# Engineering a nanobody against ribosomal protein uL13

The target was large ribosomal subunit protein uL13 from *Thermosipho africanus*.

Target sequence: MARTLPIQKTTLLKKEEVKKDWYLINAEGQTLGRLATRIALVLMGKNKPNWTPHVDCGNFVVVINADKIKLTGKKWDQKIYYRHSGYPGGIKEFTARQLQQRNPEKLIQLAVKRMLPKTILGRKALKRLKIYAGSEHPHSAQKPIELNF

Starting nanobody, numbered sequentially: EVQLLESGGGEVQPGGSLRLSCAASGFTFSDYFMSWYRQAPGKQREWVSIIESPRFRFYAESVKGRFTISRDNAKNTLYLQMSSLRAEDTAVYYCARPDPDDGPIFGPDAAGYWGQGTLVTVKP

Modelled complex:
């Protein structure tokens, strides 16, 4: 075999040659659980054919219209979220409706976080998630690819 | 009313192949994620694979490259093609319709509807 292992990294898949793509997901009309599942799977890069387990080959995900997600009827009032306030007796309970009104980006972030592994790779994946309440985002230079489900 | 019935389990030699099937009824099959889980003796139940569409399929690391999930929405049937089977793949395999709104779906406490399971044994 000729010397086909070149100095340049374009002919063999190595961890430094793994490319991270940017995707856009429109949250409008999606239920929280299905949306969070879709986001988590894309963030982990498990949809890529060249995915390897010991290389961080996950994607960036931009979510827009986070203020327009859908929960099934009673779940707006039944799902409970907690926030620690930092003082004694300071744990607060919020329904999903309350959290959506106060911070729609946080609702999606928390739902995705619980889907991700509690490892260094999972924590890195969460940092690649960019969530916006309205239709606009500052990532146009990355040309994120819109995913439709 | 939701019913999931697995079939296709059995005994196989290492390196062998099996195809599991799951007949679904009682819901609009095409509207849902479908998933396979497994539980080996003495272990917690673990997620194996999930599918929404042919282009949106995902696998646990332990089975990636060896297992293929697919579905036939016209027949309301979920499949798991297993190849290059190993002793550690011995488990009861469960067809599931996970409910991500009731809890996480990748851990041992995943919420949803479950079949009764089909046993896969990989002999040493």

All structures and outcomes were computed rather than measured.

## 1. Tyr32 to Glu and Phe58 to Trp

The binder's Tyr32, in CDR1, grazed target Arg34, while its Phe58, in CDR2, lay against target Leu41, Lys46 and Asn47. The swaps left predicted potency about the same, so the starting sequence remained the working design. Glu32 still only grazed Arg34, forming no salt bridge, and Trp58 kept Leu41 and Lys46 but lost Asn47. A larger aromatic ring seemed tolerable here.

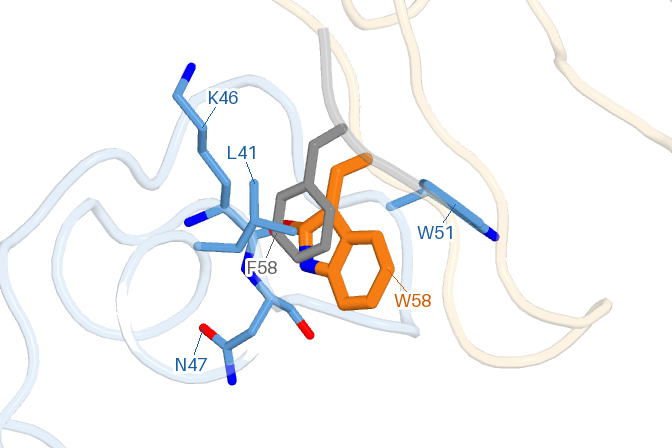
Phe58 (gray) to Trp (orange), with target Leu41, Lys46, Asn47 and Trp51 in blue. Only one of the repeated predictions is pictured each time, with dashes for its possible hydrogen bonds; the text counts only contacts that most of the models share.

## 2. Arg55 to Ser and Pro100 to Val

Binder Arg55, in CDR2, had no steady contact. Pro100, in CDR3, rested on target Gly33 and hydrogen-bonded through its backbone to target Arg114. The mutant was predicted to bind more tightly and became the working design. Val100 lost that bond but touched both Gly33 and target Thr37, and binder Phe58 gained target Val42. Ser55 stayed free. Broader nonpolar packing may have helped, though neither swap was tested alone.

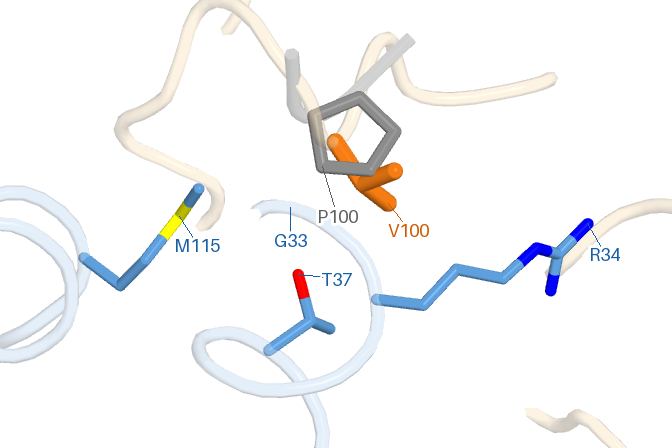
Pro100 to Val, near target Gly33, Arg34, Thr37 and Met115.

## 3. Phe56 to Ile and Gly103 to Thr

Binder Phe56, in CDR2, covered target Arg38, Val42 and Phe149, and Gly103, in CDR3, brushed target Arg114 and Met115. The modelled interface became far weaker. The mutant could not be placed reliably, so the cause was uncertain: losing a broad ring and crowding the glycine site were both plausible.

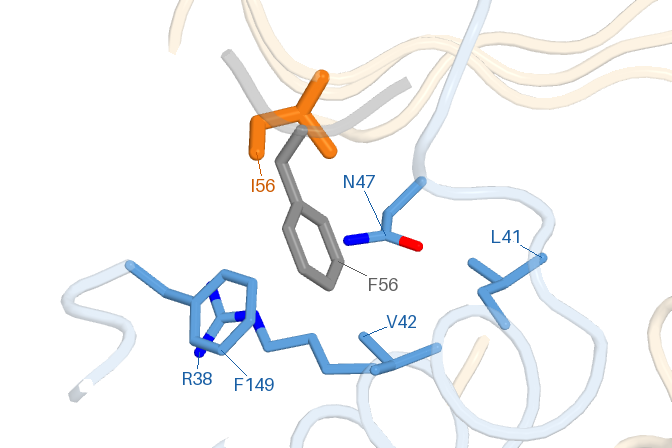
Phe56 to Ile, near target Arg38, Leu41, Val42 and Phe149.

## 4. Phe33 to Gln and Glu52 to Trp

Binder Phe33, in CDR1, leaned on target Arg34 and Thr37, and Glu52, in CDR2, formed salt bridges with target Arg34 and Arg38. The predicted grip was far looser than before, and no convincing complex emerged. The swaps removed both a packing ring and the charge that complemented the arginines, and either loss could have been responsible.

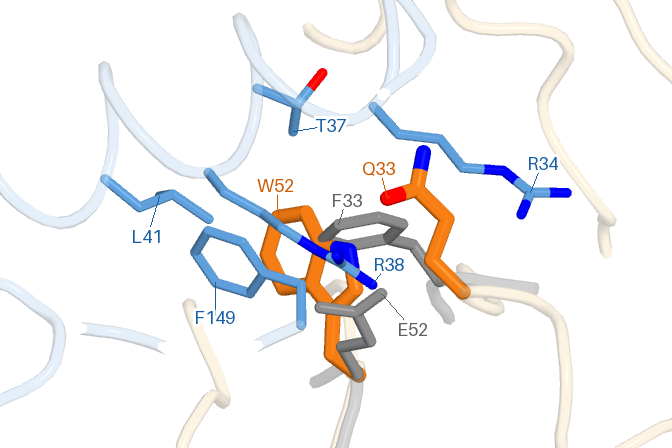
Glu52 to Trp and Phe33 to Gln, near target Arg34, Thr37 and Arg38.

## 5. Arg57 to Ala and Phe106 to Leu

Binder Arg57, in CDR2, skimmed target Asn47, and Phe106, in CDR3, sat against target Leu41, Met115 and Pro117. The swaps rendered the binder more potent in prediction, and both were kept. Ala57 had no steady partner, while Leu106 met target Leu41 and Met44. Binder Phe33 left Arg34 and, like Phe56, gained Leu41. The smaller leucine may have let this hydrophobic cluster settle, and shedding an arginine may have eased repulsion from a basic surface.

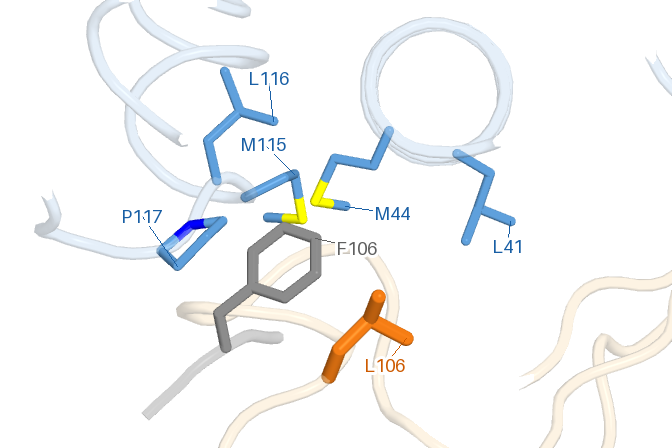
Phe106 to Leu, near target Leu41, Met44, Met115 and Pro117.

## 6. Glu52 to Asp and Asp109 to Glu

Binder Glu52 paired with target Arg34 and Arg38, whereas Asp109, in CDR3, made no lasting contact. The mutant was predicted to bind less tightly than the working design. Asp52 preserved the salt bridges, but binder Phe33 and Phe56 slipped off target Leu41. That lost packing may have explained the decline.

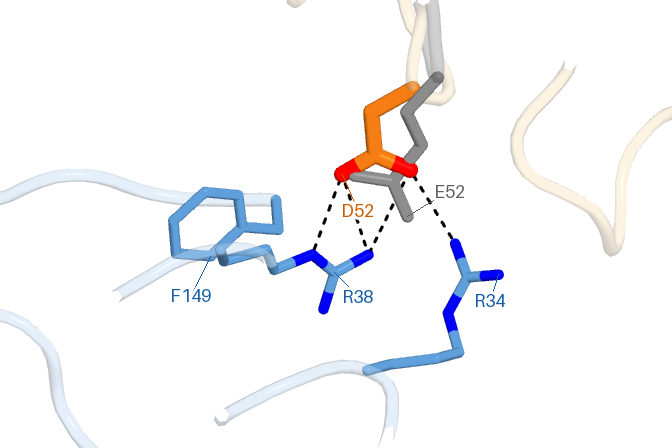
Glu52 to Asp, near target Arg34, Arg38 and Phe149.

## 7. Glu52 to Gln and Leu106 to Met

Binder Glu52 bridged the same target arginines, and Leu106 touched target Leu41 and Met44. The computed interface became far weaker, with no dependable binding arrangement. Glutamine has roughly glutamate's shape without its charge, which suggested that the charge mattered, although the methionine could have contributed.

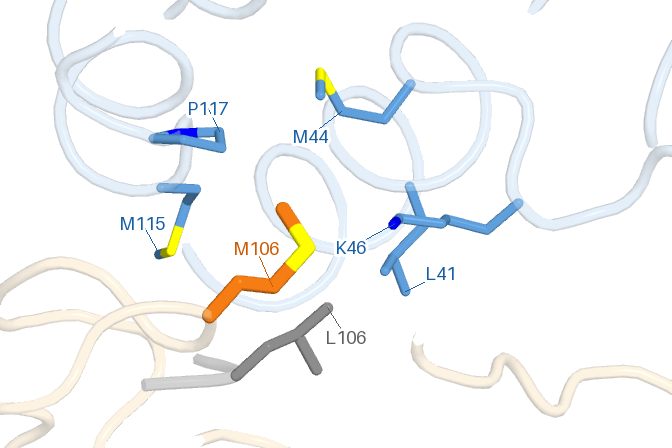
Leu106 to Met, near target Leu41, Met44 and Met115.

## 8. Phe56 to Ile and Phe58 to Ser

Both binder rings covered target Leu41 and Val42, with Phe56 also reaching target Arg38 and Phe149, and Phe58 target Gly45. The predicted grip was far looser, and the binder's placement was unresolved. The smaller side chains probably could not cover this nonpolar stretch of helix.

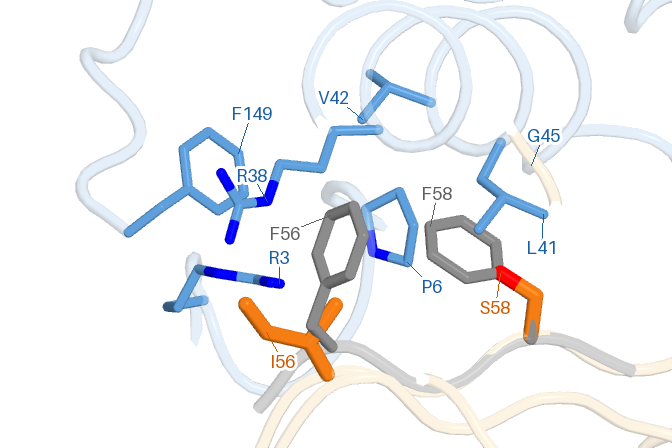
Phe56 to Ile and Phe58 to Ser, overlaid on the earlier pose, near target Arg38, Leu41, Val42 and Gly45.

## 9. Ser53 to Thr and Asp109 to Glu

Neither binder Ser53, in CDR2, nor Asp109 touched the target steadily. The swaps lowered predicted potency. The new residues also stayed clear, yet binder Phe33 and Phe56 again lost target Leu41. Mutant 6 shared this shift and Asp109 to Glu, suggesting an indirect effect of that swap without proving it.

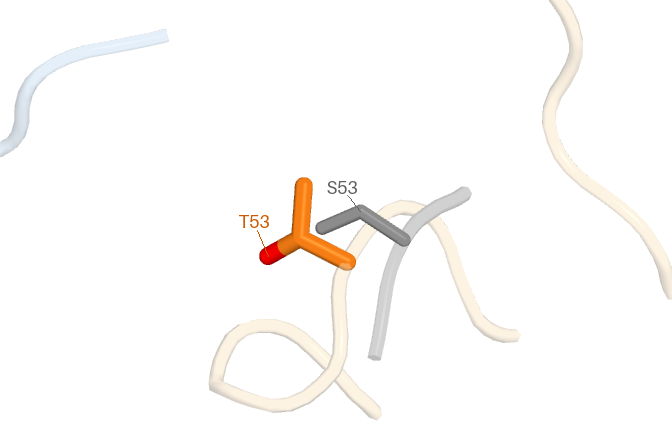
Ser53 to Thr, with no target residue close enough to draw.

## 10. Glu52 to Asp and Asp102 to Gly

Binder Glu52 held target Arg34 and Arg38, and Asp102, in CDR3, grazed target Met115. The mutant was predicted to bind about as tightly as the working design and was not kept. Asp52 retained the salt bridges. Some packing on target Leu41 and Thr37 disappeared, perhaps offset by new salt bridges from binder Asp101 to target Lys79 and Arg114.

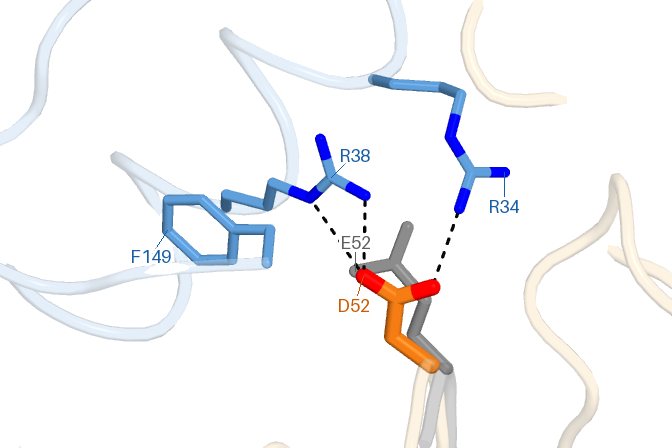
Glu52 to Asp, beside target Arg34, Arg38 and Phe149.

## 11. Phe33 to Tyr and Gly103 to Ile

Binder Phe33 rested on target Thr37 and Leu41, and Gly103 lightly touched target Arg114 and Met115. The modelled interface became far weaker, leaving no trustworthy contacts to inspect. Burying a hydroxyl or forcing a branched side chain into the glycine site might have been costly.

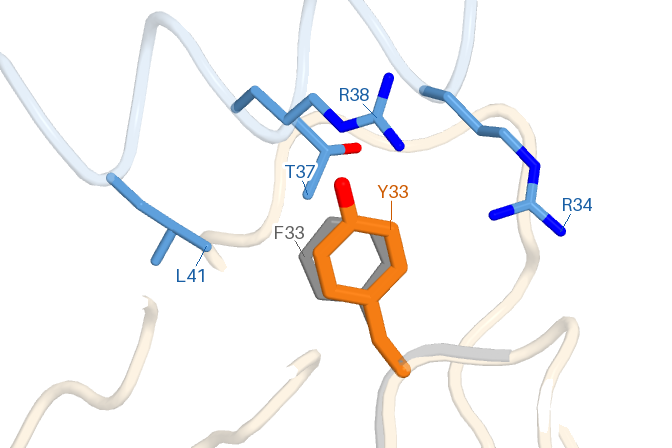
Phe33 to Tyr, overlaid on the earlier pose, near target Arg34, Thr37, Arg38 and Leu41.

## 12. Tyr32 to Lys and Val100 to Trp

Binder Tyr32 skimmed target Arg34, and Val100 lay on target Gly33 and Thr37. The predicted grip was essentially no tighter or looser, so the working design stood. Lys32 remained peripheral, and Trp100 kept only Thr37. Binder Ile105 gained target Leu41, Met44 and Met115, possibly balancing the loss of binder Asp101's backbone hydrogen bond to target Lys79.

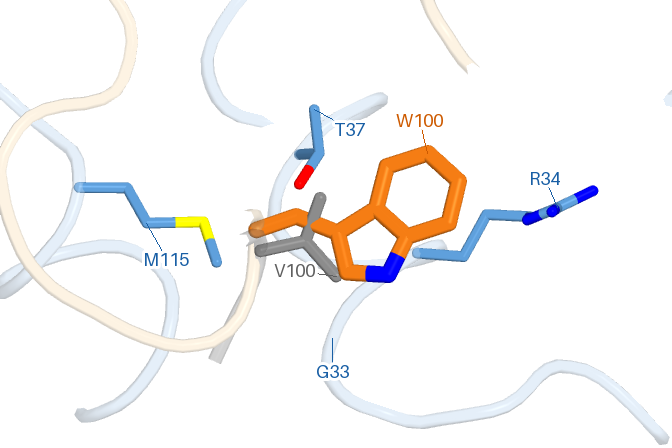
Val100 to Trp, near target Gly33, Arg34, Thr37 and Met115.

## 13. Phe33 to Thr and Val100 to Gly

Binder Phe33 touched target Thr37 and Leu41, and Val100 touched target Gly33 and Thr37. The swaps rendered the binder far less potent in prediction. Thr33 reached only Thr37, and Gly100 traded its packing for a backbone hydrogen bond to target Arg114. Binder Ile105 gained packing, but apparently too little to replace the nonpolar surface removed.

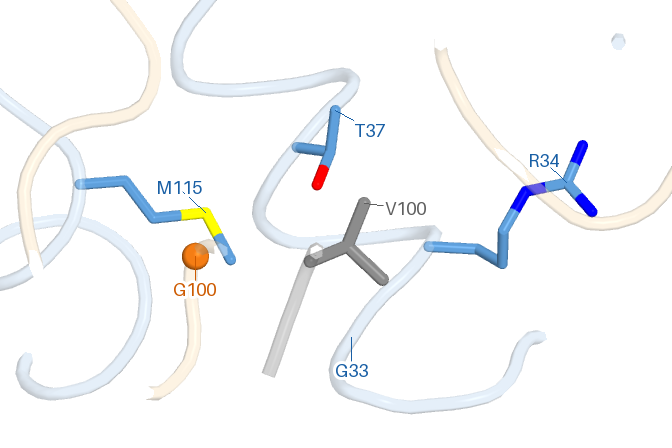
Val100 to Gly, near target Gly33, Arg34, Thr37 and Met115.

## 14. Phe58 to Ile and Asp101 to Glu

Binder Phe58 covered target Leu41, Val42 and Gly45. Asp101, in CDR3, made a salt bridge to target Lys75 and a backbone hydrogen bond to target Lys79. The mutant was predicted to bind far less tightly. Ile58 lost Val42, and Glu101 left both lysines for a backbone bond to target Arg114. Each swap preserved chemical class, so shape and reach probably mattered at one or both sites.

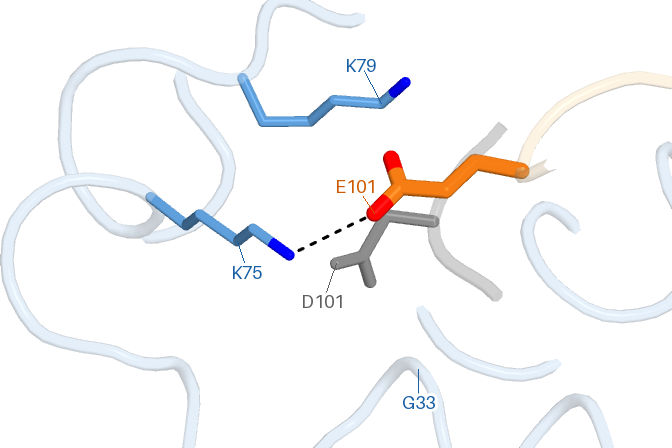
Asp101 to Glu, near target Gly33, Lys75 and Lys79.

## 15. Val100 to Ile and Gly103 to Pro

Binder Val100 sat on target Gly33 and Thr37, and Gly103 brushed target Arg114 and Met115. The computed interface became far weaker. Ile100 exchanged Thr37 for target Arg34, and Pro103 pressed against Arg114 and Met115, but contacts elsewhere with target Leu41, Met44 and Lys79 were lost. Proline, which is rigid and lacks a backbone NH, may have distorted the loop.

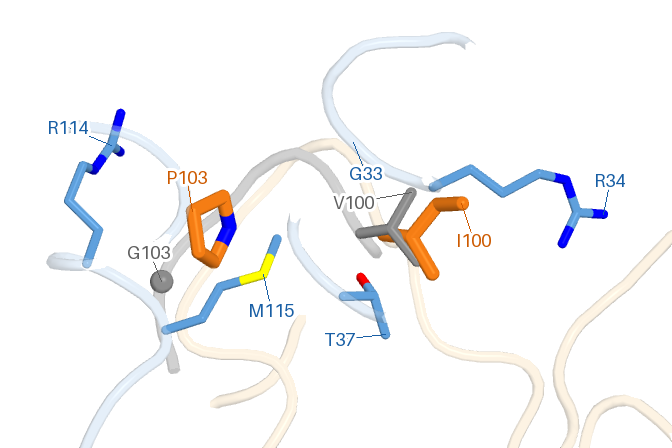
Val100 to Ile and Gly103 to Pro, near target Gly33, Thr37, Arg114 and Met115.

## 16. Pro98 to Leu and Val100 to Lys

Binder Pro98, in CDR3, had no steady contact, while Val100 touched target Gly33 and Thr37. The predicted grip was tighter than before, and both swaps were kept. Leu98 only grazed Thr37, and Lys100 found no stable partner. However, binder Asp101 replaced its backbone bond to target Lys79 with a salt bridge, and binder Ile105 gained target Leu41 and Met44. The benefit probably came indirectly, through a rearranged loop.

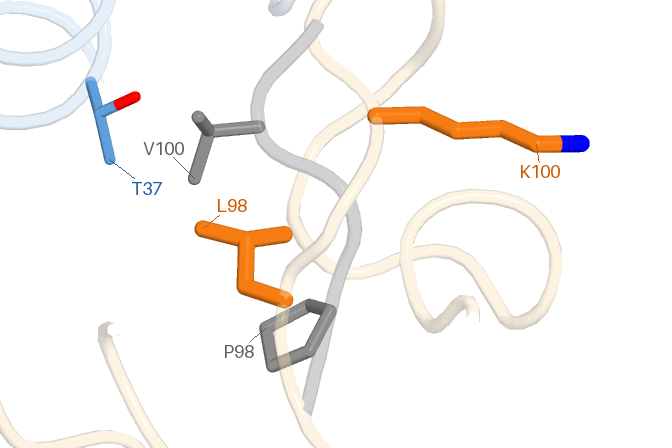
Val100 to Lys and Pro98 to Leu near target Thr37, with the old binder overlaid on the new pose.

## 17. Asp102 to Ser and Gly103 to Pro

Binder Asp102 skimmed target Lys79 and Arg114, and Gly103 now shared a backbone-to-backbone hydrogen bond with Arg114. The swaps sharply lowered predicted potency. Ser102 merely grazed target Met115, Pro103 lost the hydrogen bond, and binder Asp101 lost its salt bridge to Lys79. Every mutant replacing Gly103 fared far worse, suggesting that the loop needed glycine's smallness or flexibility, although each carried a second swap.

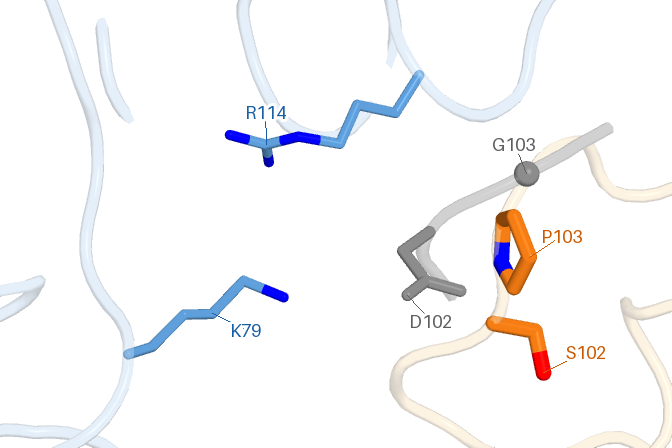
Gly103 to Pro and Asp102 to Ser, near target Lys79 and Arg114.

## The final design

Mutant 16 was the best overall. It differed from the start by Arg55 to Ser, Arg57 to Ala, Pro98 to Leu, Pro100 to Lys and Phe106 to Leu. Its predicted binding was far better than the starting nanobody's, and its interface was modelled with moderate confidence.

Final sequence: EVQLLESGGGEVQPGGSLRLSCAASGFTFSDYFMSWYRQAPGKQREWVSIIESPSFAFYAESVKGRFTISRDNAKNTLYLQMSSLRAEDTAVYYCARLDKDDGPILGPDAAGYWGQGTLVTVKP

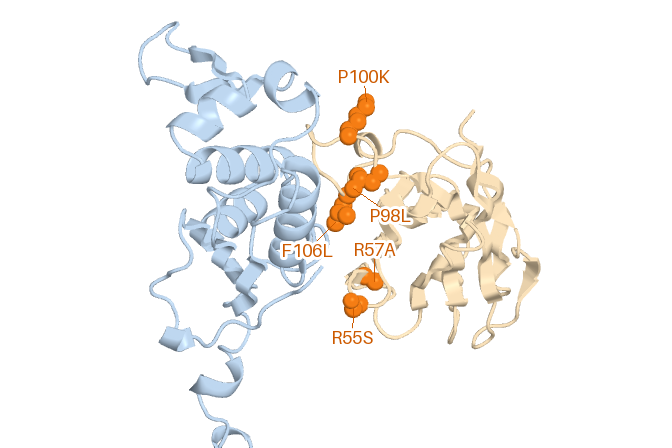
The final complex, with the target pale blue, the binder pale orange and side chains that differ from the start as orange spheres.

## What the target wanted from a binder

The predictions favored hydrophobic cover around target Leu41: phenylalanine at binder positions 33 and 56, an aromatic ring at 58, and aliphatic Ile50, Ile105 and Leu106, the last two reaching target Met44. Beside this patch they favored an acid at binder position 52, facing target Arg34 and Arg38, and aspartate at 101, facing target Lys79. They also favored glycine at binder position 103, where CDR3 bonded backbone to backbone with target Arg114 and, through Ile105, with Met115. Binder positions 32 and 100 accepted varied side chains.

Because swaps came in pairs, single-position lessons remained inferences. With that caution, the predictions argued against shrinking the rings at binder positions 33, 56 and 58, neutralizing Glu52, lengthening Asp101 or Asp109, and replacing Gly103.